Mutations in an antibody Fv directed at an anti-sigma F factor antagonist

The target is an anti-sigma F factor antagonist from Oscillospiraceae, or possibly one domain of it. The site takes in a stretch of strand, the loop that follows it and the start of a helix. All the structures and changes in binding described here are predictions from computation, not experimental observations.

Target sequence: MRMEYIGTTLVVKLEGEIDQSCAAEIRTDIDRAILLKNAKNLILDFAGVSFMDSSGIGVIIGRYKQMKARGGKTMIIRTQPQVDKILELSGLKKIMDCG

Starting Fv: VH: QVQLVQSGAEVKKPGSSVKVSCKASGGSYTLRRVGWVRQAPGQGLEWVGSVNTESGTTNYARKFQGRVTITADKSSNIAYMELTSLRFEDTAVYYCARVHHFGIAQEDSGPSYQLRVWGQGTTVTVSS VL: QSALTQPPSASGSPGQSVTISCTGTYNDIGEYDAVSWYQQHAGKVPKLMIFEVSRRPSGVPDRFSGSKSGNTASLTVSGLQAEDEADYYCSSYVDSSNSFVFGGGTKLTVL

Here is the predicted structure of the unmutated complex.
């Protein structure tokens, strides 16, 4: 998982399979990075994400709520078809930009 | 919390075969790629092979080529390892584990595989 | 013979640091950051402690750390505690053979 800051935006580039075995690790690392530089916006880059389950949805929702509470936005970019379908079925596309 | 559940212990004669099953407990956890690792008494971990549950593509360690068949039933989310022509030295605990791709998003992201979720192990004893 | 070479044993007193080495080839270790470390207590299943050379899964204490130099990976256990007594295996995913290789294991004793 690679992270970088662009102004007040944290960009997180995820890789591989997001499931119960790694969701807590991802959550902790993103939360730490948000606090470290007081990020207001979050971009989740999913280009390398080949699979995601409901635990991954929970990670996204939690970070979305955090950013919204700070007056900022969360965006998901570069999703693969199978992950895009999960985002659609979860209803997340209705509350944040996904592409 | 996800666990892999394996079939029970087996006692086999030399020359026979054994088939061990591995499935995820806890509902919706998808196996995707399952690896098999064995450990003989007092010995280290040894790679046996893997199967991709989506494609059926397999990979076998050279030591087991010709004697092992690793399969998966995608609809039931169960993986199997069958070892034939059993020898005394095949006595071991056989573990299944989910082969998980997770790592830093770089050009070499493909090599970032780990065995994060393991089965409890199945003891196979080969005895005359 | 194991594909990766580890010392068969290591020991330390509580509070000390112990480093376990894992040596392979360029193809096994040097080329990619694909090294993992597994802890196995007697009679238990292996547990992932380190992946990608130096990363810890959630729940693994930060006193476990990993590094690599050339074809040698290292696991360091600092602030050694009694519960750290276990067997430790390095592993690498070898992309050219689509398989895992393991070290022979190191028995860590806490004195």
């Amino acid at each position: 998982m690679r992270m970088e800051y662009i102004g007040t935006t944290l960009v997180v580039k995820l890789e591989g399979e997001i499931d119960q075995s790694c969701a807590a690790e991802i959550r902790t690392d993103i939360d730490r990075a948000i606090l470290l530089k007081n990020a207001k916006n979050l971009i989740l880059d999913f280009a390398g994400v080949s699979f995601m389950d409901s635990s991954g949805i929970g990670v996204i929702i939690g970070r979305y709520k955090q950013m919204k509470a700070r007056g900022g936005k969360t965006m998901i970019i570069r999703t693969q078809p199978q992950v895009d379908k999960i985002l659609e079925l979860s209803g997340l596309k209705k509350i944040m930009d996904c592409g | 919390q996800v666990q892999l559940v394996q079939s029970g212990a087996e006692v086999k004669k030399p020359g026979s075969s054994v088939k061990v099953s591995c499935k995820a407990s806890g509902g919706s956890y998808t196996l995707r790629r399952v690896g098999w690792v064995r450990q003989a008494p007092g010995q280290g971990l040894e790679w046996v092979g893997s199967v991709n549950t989506e494609s059926g593509t397999t990979n076998y360690a050279r030591k087991f080529q010709g004697r092992v068949t690793i399969t998966a039933d995608k609809s039931s989310n169960i993986a199997y390892m069958e070892l034939t022509s059993l020898r005394f030295e095949d006595t071991a605990v056989y573990y299944c584990a989910r082969v998980h791709h997770f790592g830093i998003a770089q050009e070499d992201s493909g090599p970032s595989y780990q065995l994060r979720v393991w089965g409890q192990g199945t003891t196979v004893t080969v005895s005359s | 013979q194991s594909a990766l070479t580890q010392p068969p044993s290591a020991s330390g007193s509580p509070g000390q640091s112990v480093t376990i080495s894992c040596t392979g080839t360029y193809n096994d270790i040097g080329e990619y950051d694909a090294v993992s470390w597994y802890q196995q207590h007697a009679g238990k299943v292996p547990k992932l402690m380190i992946f990608e050379v130096s990363r810890r899964p959630s729940g693994v204490p930060d006193r476990f750390s990993g590094s690599k130099s050339g074809n040698t990976a290292s696991l360091t256990v600092s602030g050694l505690q009694a519960e750290d007594e276990a067997d430790y295996y390095c592993s690498s995913y070898v992309d050219s053979s689509n398989s895992f290789v393991f070290g022979g294991g190191t028995k860590l004793t806490v004195l």

Numbering is sequential along each chain. Antibody residues always carry VH or VL, and unlabelled residues belong to the target.

The site is rich in acids, with Glu15 on the strand, Glu17 and Asp19 in the loop, and Glu25 and Asp29 on the helix. Among them lie the nonpolar Val12, Leu14, Cys22 and Ile26. In the starting model, CDR-H1 meets Glu17, Asp19 and Phe51, CDR-H3 reaches across the loop to the strand, and CDR-L2 faces the helix. Each mutant is made from the best design so far, the incumbent, and compared with it.

1. The mutation is arginine in place of VL Phe51, a framework residue that packs against Glu25. Computed binding goes up, and the mutant becomes the incumbent. VL Arg51 forms a salt bridge with Glu25, and a cation is probably a better partner for that exposed carboxylate than a phenyl ring. There is a trade, since VL Arg55 gives up its bridges to Glu25 and Asp29. Meanwhile VH Ile104 comes to rest on Met1 and Arg2, and VH Arg116 on Cys22.

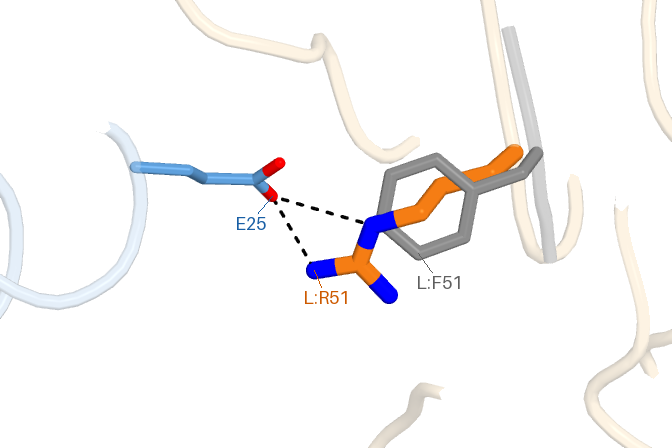
Arginine in place of VL Phe51 beside Glu25, with the old side chain in gray, the new one in orange and the target in blue. The close-ups each come from a single predicted structure, whose polar contacts are dashed; only those that persist from model to model count as bonds in the text.

2. Two neighbours in CDR-H3 change together, with tyrosine in place of VH Ile104 and glutamate in place of VH Ala105. The isoleucine lies on Met1 and Arg2, and the alanine's backbone hydrogen-bonds to Glu15. The modelled interface improves greatly, and both mutations are carried forward. VH Tyr104 packs against Met3, Val12, Leu14 and Asp29, and hydrogen-bonds to Asp29. VH Glu105 lies against Lys13 and pairs with it backbone to backbone, VH Gln106 bonds to the backbone of Val11, and VH Gly103 releases Met1. The loop seems to have exchanged a hold on the N-terminus for a firmer seat along the strand, though this mutant alone cannot divide the credit.

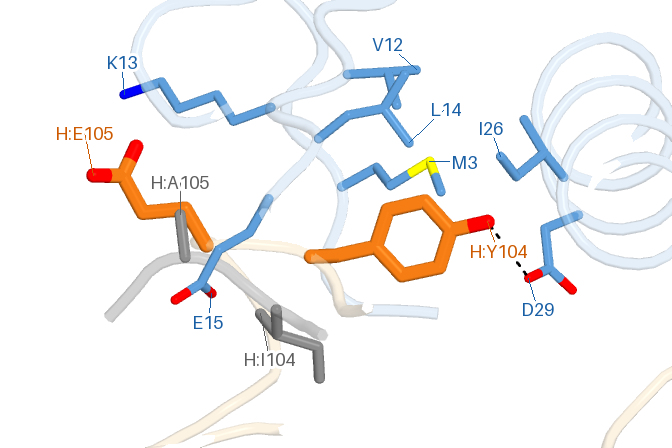
Tyrosine in place of VH Ile104 and glutamate in place of VH Ala105, with Met3, Val12, Lys13, Leu14, Glu15 and Asp29.

3. Next comes leucine in place of VH Tyr104, whose ring sits among Met3, Val12 and Leu14 and whose hydroxyl can reach Asp29. This is expected to hurt badly, so the tyrosine stays. The leucine touches only Met1 and Arg2, and the backbone pairing of VH Glu105 with Lys13 disappears, as does a hydrogen bond from VH His101 to Glu15. Hydrophobicity alone is apparently not enough here. Since the glutamate is still present, the comparison shows that the tyrosine matters in its own right.

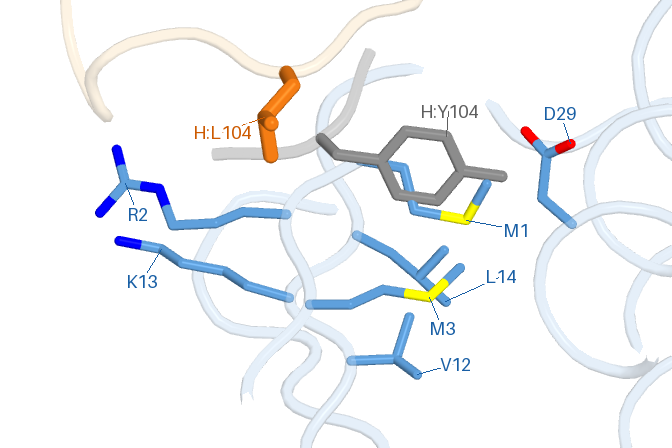
Leucine in place of VH Tyr104, with Met1, Arg2, Met3, Val12, Leu14 and Asp29.

4. This mutant has lysine in place of VH Gly103, which makes a backbone-to-backbone hydrogen bond with Glu15. Computed binding goes down sharply. The lysine keeps that bond and packs on Glu15, but forms no salt bridge, while VH Phe102 loses touch with Glu25 and VH Arg116 with Cys22. These small shifts hardly account for so large a drop. The loop may need the backbone freedom of glycine, whatever the appeal of a positive charge near an acid.

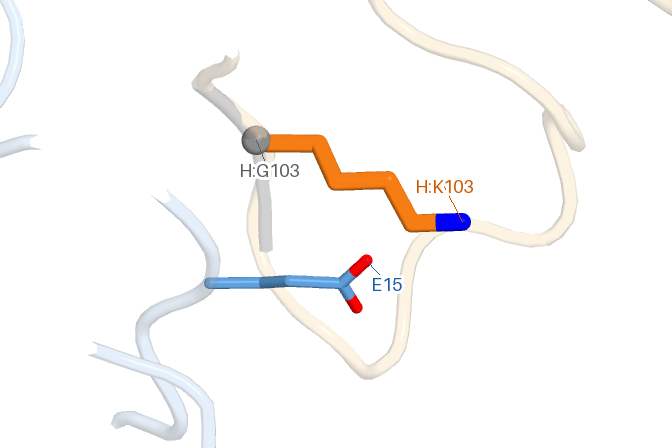
Lysine in place of VH Gly103, next to Glu15.

5. Asparagine goes in place of VH Val99, a residue near the base of CDR-H3 that only grazes Glu17. The modelled interface deteriorates severely, to the point that the antibody cannot be placed on the target with confidence. There are therefore no new contacts to interpret. The valine may support the loop from within the antibody, a job a polar amide would do poorly.

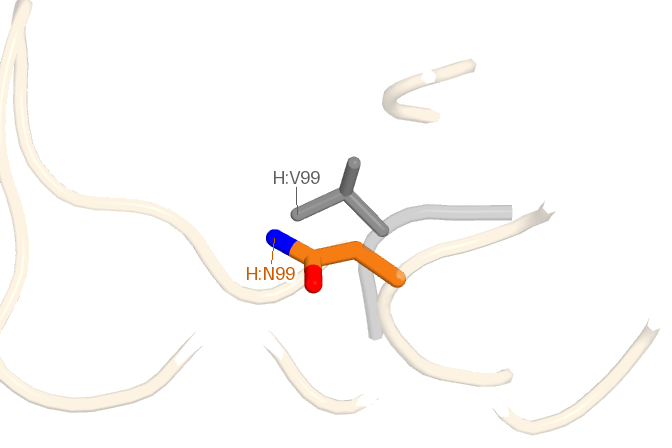
Asparagine in place of VH Val99, laid onto the incumbent's pose, with no target residue close enough to draw.

6. The mutation is lysine in place of VH Gln114, a CDR-H3 residue with no consistent contact to the target. It is expected to help, and this mutant takes over as the incumbent. The lysine makes no steady contact either. Elsewhere VL Ser58 gains a hydrogen bond to the backbone of Glu25, VH His100 loses one to Ser21, and VH His101 loosens its contact with Gly16 and Glu17. The contacts do not explain the gain, although added positive charge could suit so acidic a site from a distance.

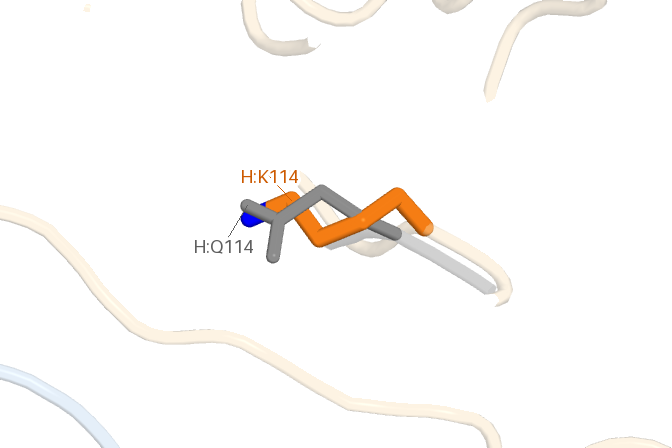
Lysine in place of VH Gln114, with no target residue close enough to draw.

7. Here we have histidine in place of VH Gln106, which packs on Arg2 and Lys13 and hydrogen-bonds to the backbone of Val11 and Lys13. Computed binding goes down, and the glutamine is retained. The histidine finds no lasting partner, and a new contact between VH Tyr104 and Arg2 does not make up the difference. Glutamine's flexible amide can both donate to and accept from an exposed backbone, a geometry the stiffer imidazole probably cannot match.

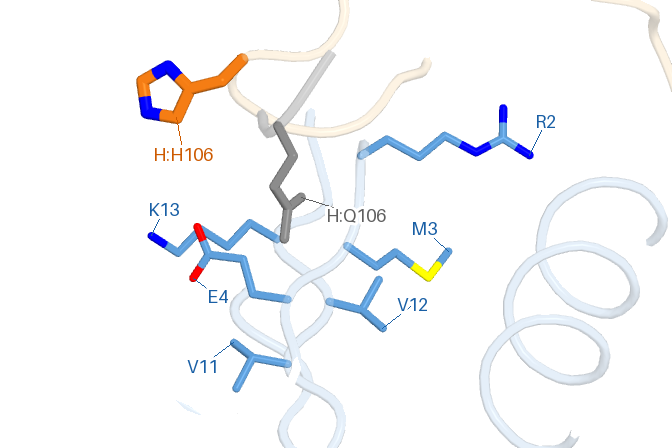
Histidine in place of VH Gln106, with Arg2, Val11 and Lys13.

8. Leucine is put in place of VH Phe102, which packs against Cys22 and Ile26. The modelled interface deteriorates markedly, and the incumbent stands. The leucine reaches the same two residues, but VH Gln106 loses its bonds to the backbone of Val11 and Lys13, and VH His101 shifts from Glu15 toward Gly16 and Glu17. A smaller side chain may fill this spot differently and so disturb the loop's alignment with the strand.

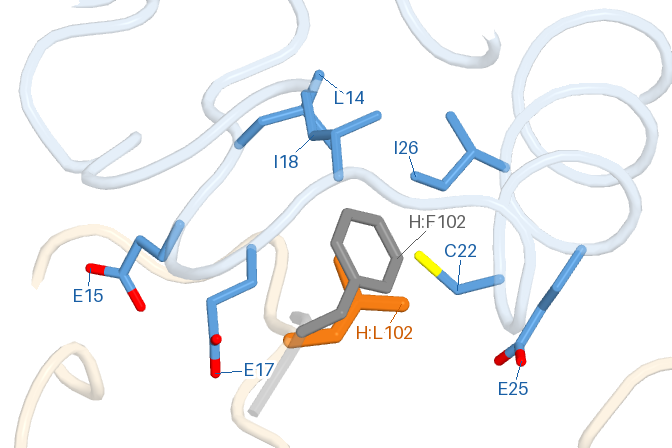
Leucine in place of VH Phe102, with Leu14, Cys22, Glu25 and Ile26.

9. The same position now takes isoleucine in place of VH Phe102, the ring that covers Cys22 and Ile26. Computed binding goes down, though less steeply than with leucine. Both contacts survive, and the only loss is the hydrogen bond from VL Ser58 to Glu25. The contacts say little about why, but both aliphatic residues fall short, which suggests that the patch prefers a broad, flat ring.

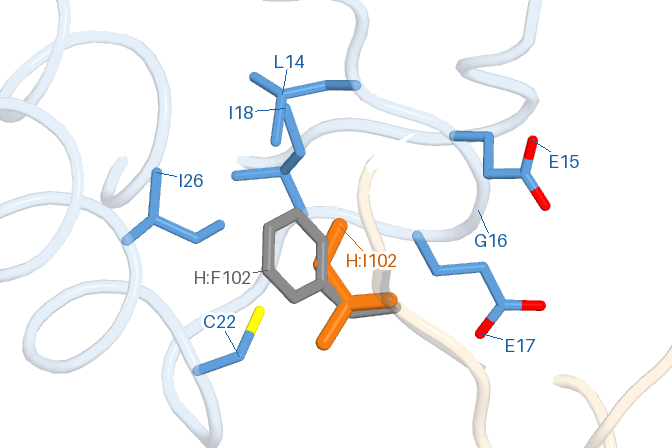
Isoleucine in place of VH Phe102, with Leu14, Cys22 and Ile26.

10. This mutant combines threonine in place of VH Tyr104 with proline in place of VL Ser58. The tyrosine spans Met3, Val12, Leu14 and Asp29, while the serine lies against Glu25 and hydrogen-bonds to its backbone. Together they are expected to hurt a great deal, and neither is kept. VH Thr104 makes only a backbone pairing with Met1, and VH Glu105 leaves Lys13. VL Pro58 still packs on Glu25 but cannot donate a hydrogen bond. The retreat to the N-terminus recalls leucine at VH position 104, though the proline may share the blame.

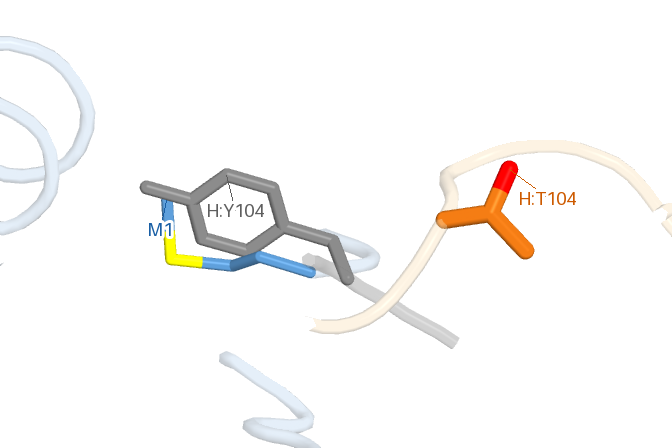
Threonine in place of VH Tyr104 beside Met1, with the incumbent laid onto the mutant's pose.

11. In CDR-L2, tyrosine goes in place of VL Arg56, which makes only a glancing contact with Glu25. Computed binding goes down a long way, so the arginine remains. The tyrosine has no stable contact with the target, and over in the other chain VH Gln106 loses its hold on Val11 and Lys13. No direct interaction explains this. Removing a positive charge near the acidic helix is one plausible cause.

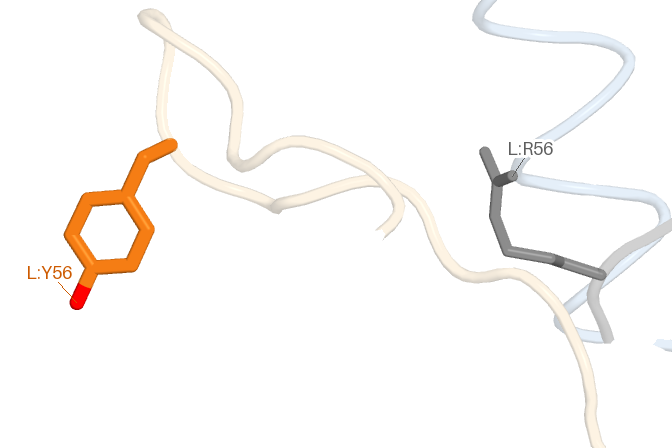
Tyrosine in place of VL Arg56, with the incumbent laid onto the mutant's pose and no target residue close enough to draw.

12. The mutations are aspartate in place of VH Gly103, which pairs with the backbone of Glu15, and lysine in place of VL Arg51, the salt-bridge partner of Glu25. The modelled interface deteriorates drastically and no reliable pose emerges, so both are dropped. Aspartate would bring a side chain to the glycine position and a negative charge close to Glu15, while lysine keeps arginine's charge but has less reach. Either could contribute, and the two cannot be separated here.

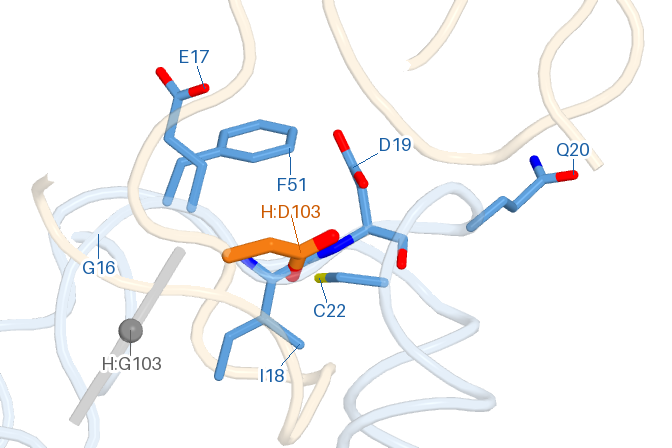
Aspartate in place of VH Gly103, laid onto the incumbent's pose, with Gly16, Glu17, Asp19 and Cys22.

13. This mutant carries histidine in place of VH Tyr29 and aspartate in place of VH Gln106. The tyrosine, in CDR-H1, packs on Asp19 and hydrogen-bonds to it, and the glutamine touches Arg2 and holds the backbone of Val11 and Lys13. Computed binding goes down heavily, leaving the incumbent unchanged. VH His29 has no persistent contact, VH Asp106 merely touches Arg2, and VL Ser58 loses its bond to Glu25. Both replacements are shorter than the originals and probably fail to reach their partners, but their individual costs are unknown.

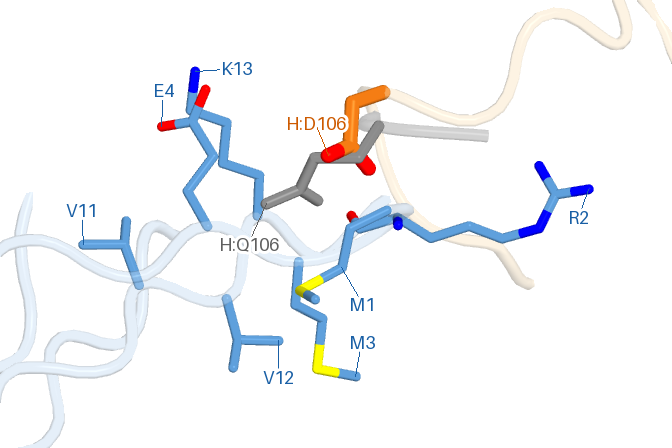
Aspartate in place of VH Gln106, with Arg2, Val11 and Lys13.

14. Proline goes in place of VH Phe102, the residue resting on Cys22 and Ile26. The change is expected to hurt severely, and the model yields no trustworthy arrangement of the complex. Proline removes the aromatic surface and also constrains the backbone between VH His101 and VH Gly103, both of which pair with the target's main chain. That is a likely source of the trouble.

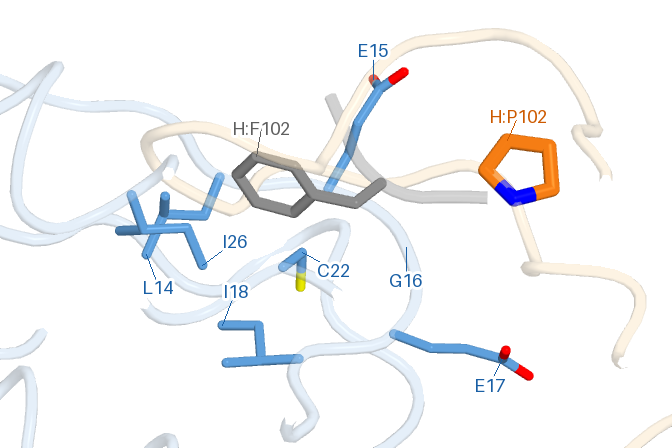
Proline in place of VH Phe102, laid onto the incumbent's pose, with Leu14, Cys22 and Ile26.

15. Isoleucine in place of VH Tyr104 restores the starting residue where the ring meets Met3, Val12, Leu14 and Asp29. The modelled interface deteriorates substantially, and the tyrosine is kept. The isoleucine returns to Met1 and Arg2, VH Glu105 comes away from Lys13, and VH Gln106 loses its bond to Val11. Leucine, threonine and isoleucine all end up at the N-terminus, so the tyrosine appears to be the anchor that lets its neighbours lie along the strand.

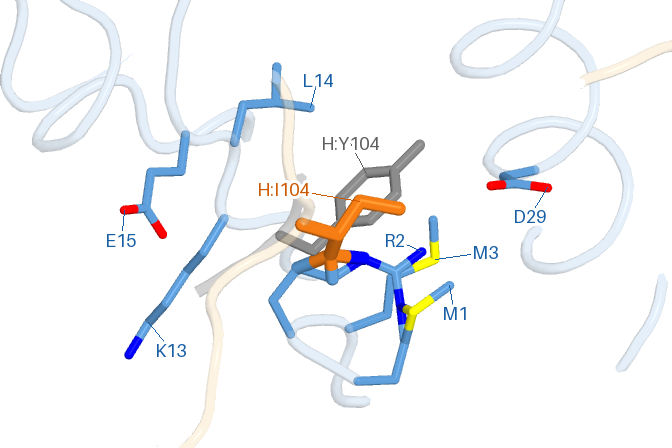
Isoleucine in place of VH Tyr104, with Met1, Arg2, Met3, Lys13, Leu14 and Asp29.

16. Asparagine in place of VH Phe102 is paired with serine in place of VL Arg51. The old residues supply the packing on Cys22 and Ile26 and a salt bridge to Glu25, respectively. Computed binding goes down by a wide margin, and neither mutation is adopted. VH Asn102 only brushes Glu15 and Gly16, VL Ser51 makes no steady contact, and VH His101 and VH Gly103 lose their hydrogen bonds to Glu15. Giving up a hydrophobic contact and a charge pair at once probably accounts for the result, in unknown proportions.

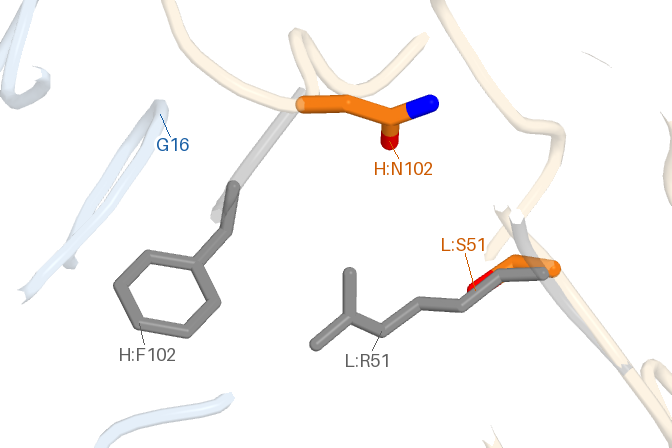
Asparagine in place of VH Phe102 and serine in place of VL Arg51, with Gly16 drawn and the incumbent laid onto the mutant's pose.

The best design overall is mutant 6, which carries VL Arg51, VH Tyr104, VH Glu105 and VH Lys114. Its computed binding is far above that of the starting Fv, and its interface is predicted with confidence. In this model VH Glu105 also forms a salt bridge with Arg78, and VL Arg55 again pairs with Asp29.

Final Fv: VH: QVQLVQSGAEVKKPGSSVKVSCKASGGSYTLRRVGWVRQAPGQGLEWVGSVNTESGTTNYARKFQGRVTITADKSSNIAYMELTSLRFEDTAVYYCARVHHFGYEQEDSGPSYKLRVWGQGTTVTVSS VL: QSALTQPPSASGSPGQSVTISCTGTYNDIGEYDAVSWYQQHAGKVPKLMIREVSRRPSGVPDRFSGSKSGNTASLTVSGLQAEDEADYYCSSYVDSSNSFVFGGGTKLTVL

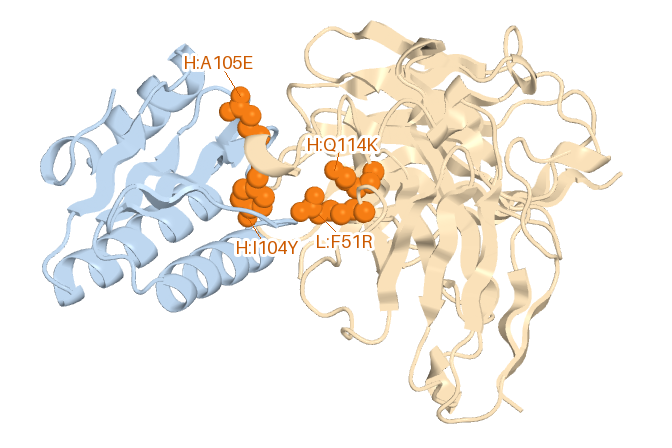
The final complex, with the target in pale blue, the Fv in pale orange and the side chains that differ from the start as orange spheres.

For this target, the predictions favor a CDR-H3 that lies along the strand from Val11 to Glu15, held by two aromatic residues. VH position 104 wants tyrosine, with a ring for Met3, Val12 and Leu14 and a hydroxyl for Asp29. VH position 102 wants phenylalanine against Cys22 and Ile26. Glycine is preferred between them, and glutamine at VH position 106 for bonding to the strand's backbone. VH Glu105 fits beside Lys13 and Arg78, although its own contribution is never isolated.

Around this core, the models favor cations and hydrogen-bond donors facing the acids. Arginine at VL position 51 is preferred to phenylalanine opposite Glu25, and lysine to glutamine at VH position 114, even without a direct contact. VH Arg32, VH Arg98, VH His100 and VH Arg116 engage Glu17, Asp19 and Glu25 but are never varied, while VH Tyr29 on Asp19 is changed only as part of a pair. The predictions argue against trading either aromatic anchor for a smaller residue, adding a side chain at VH Gly103 or shortening VH Gln106. They also warn against treating VH Val99 and VL Arg56 as free to change simply because they scarcely touch the target.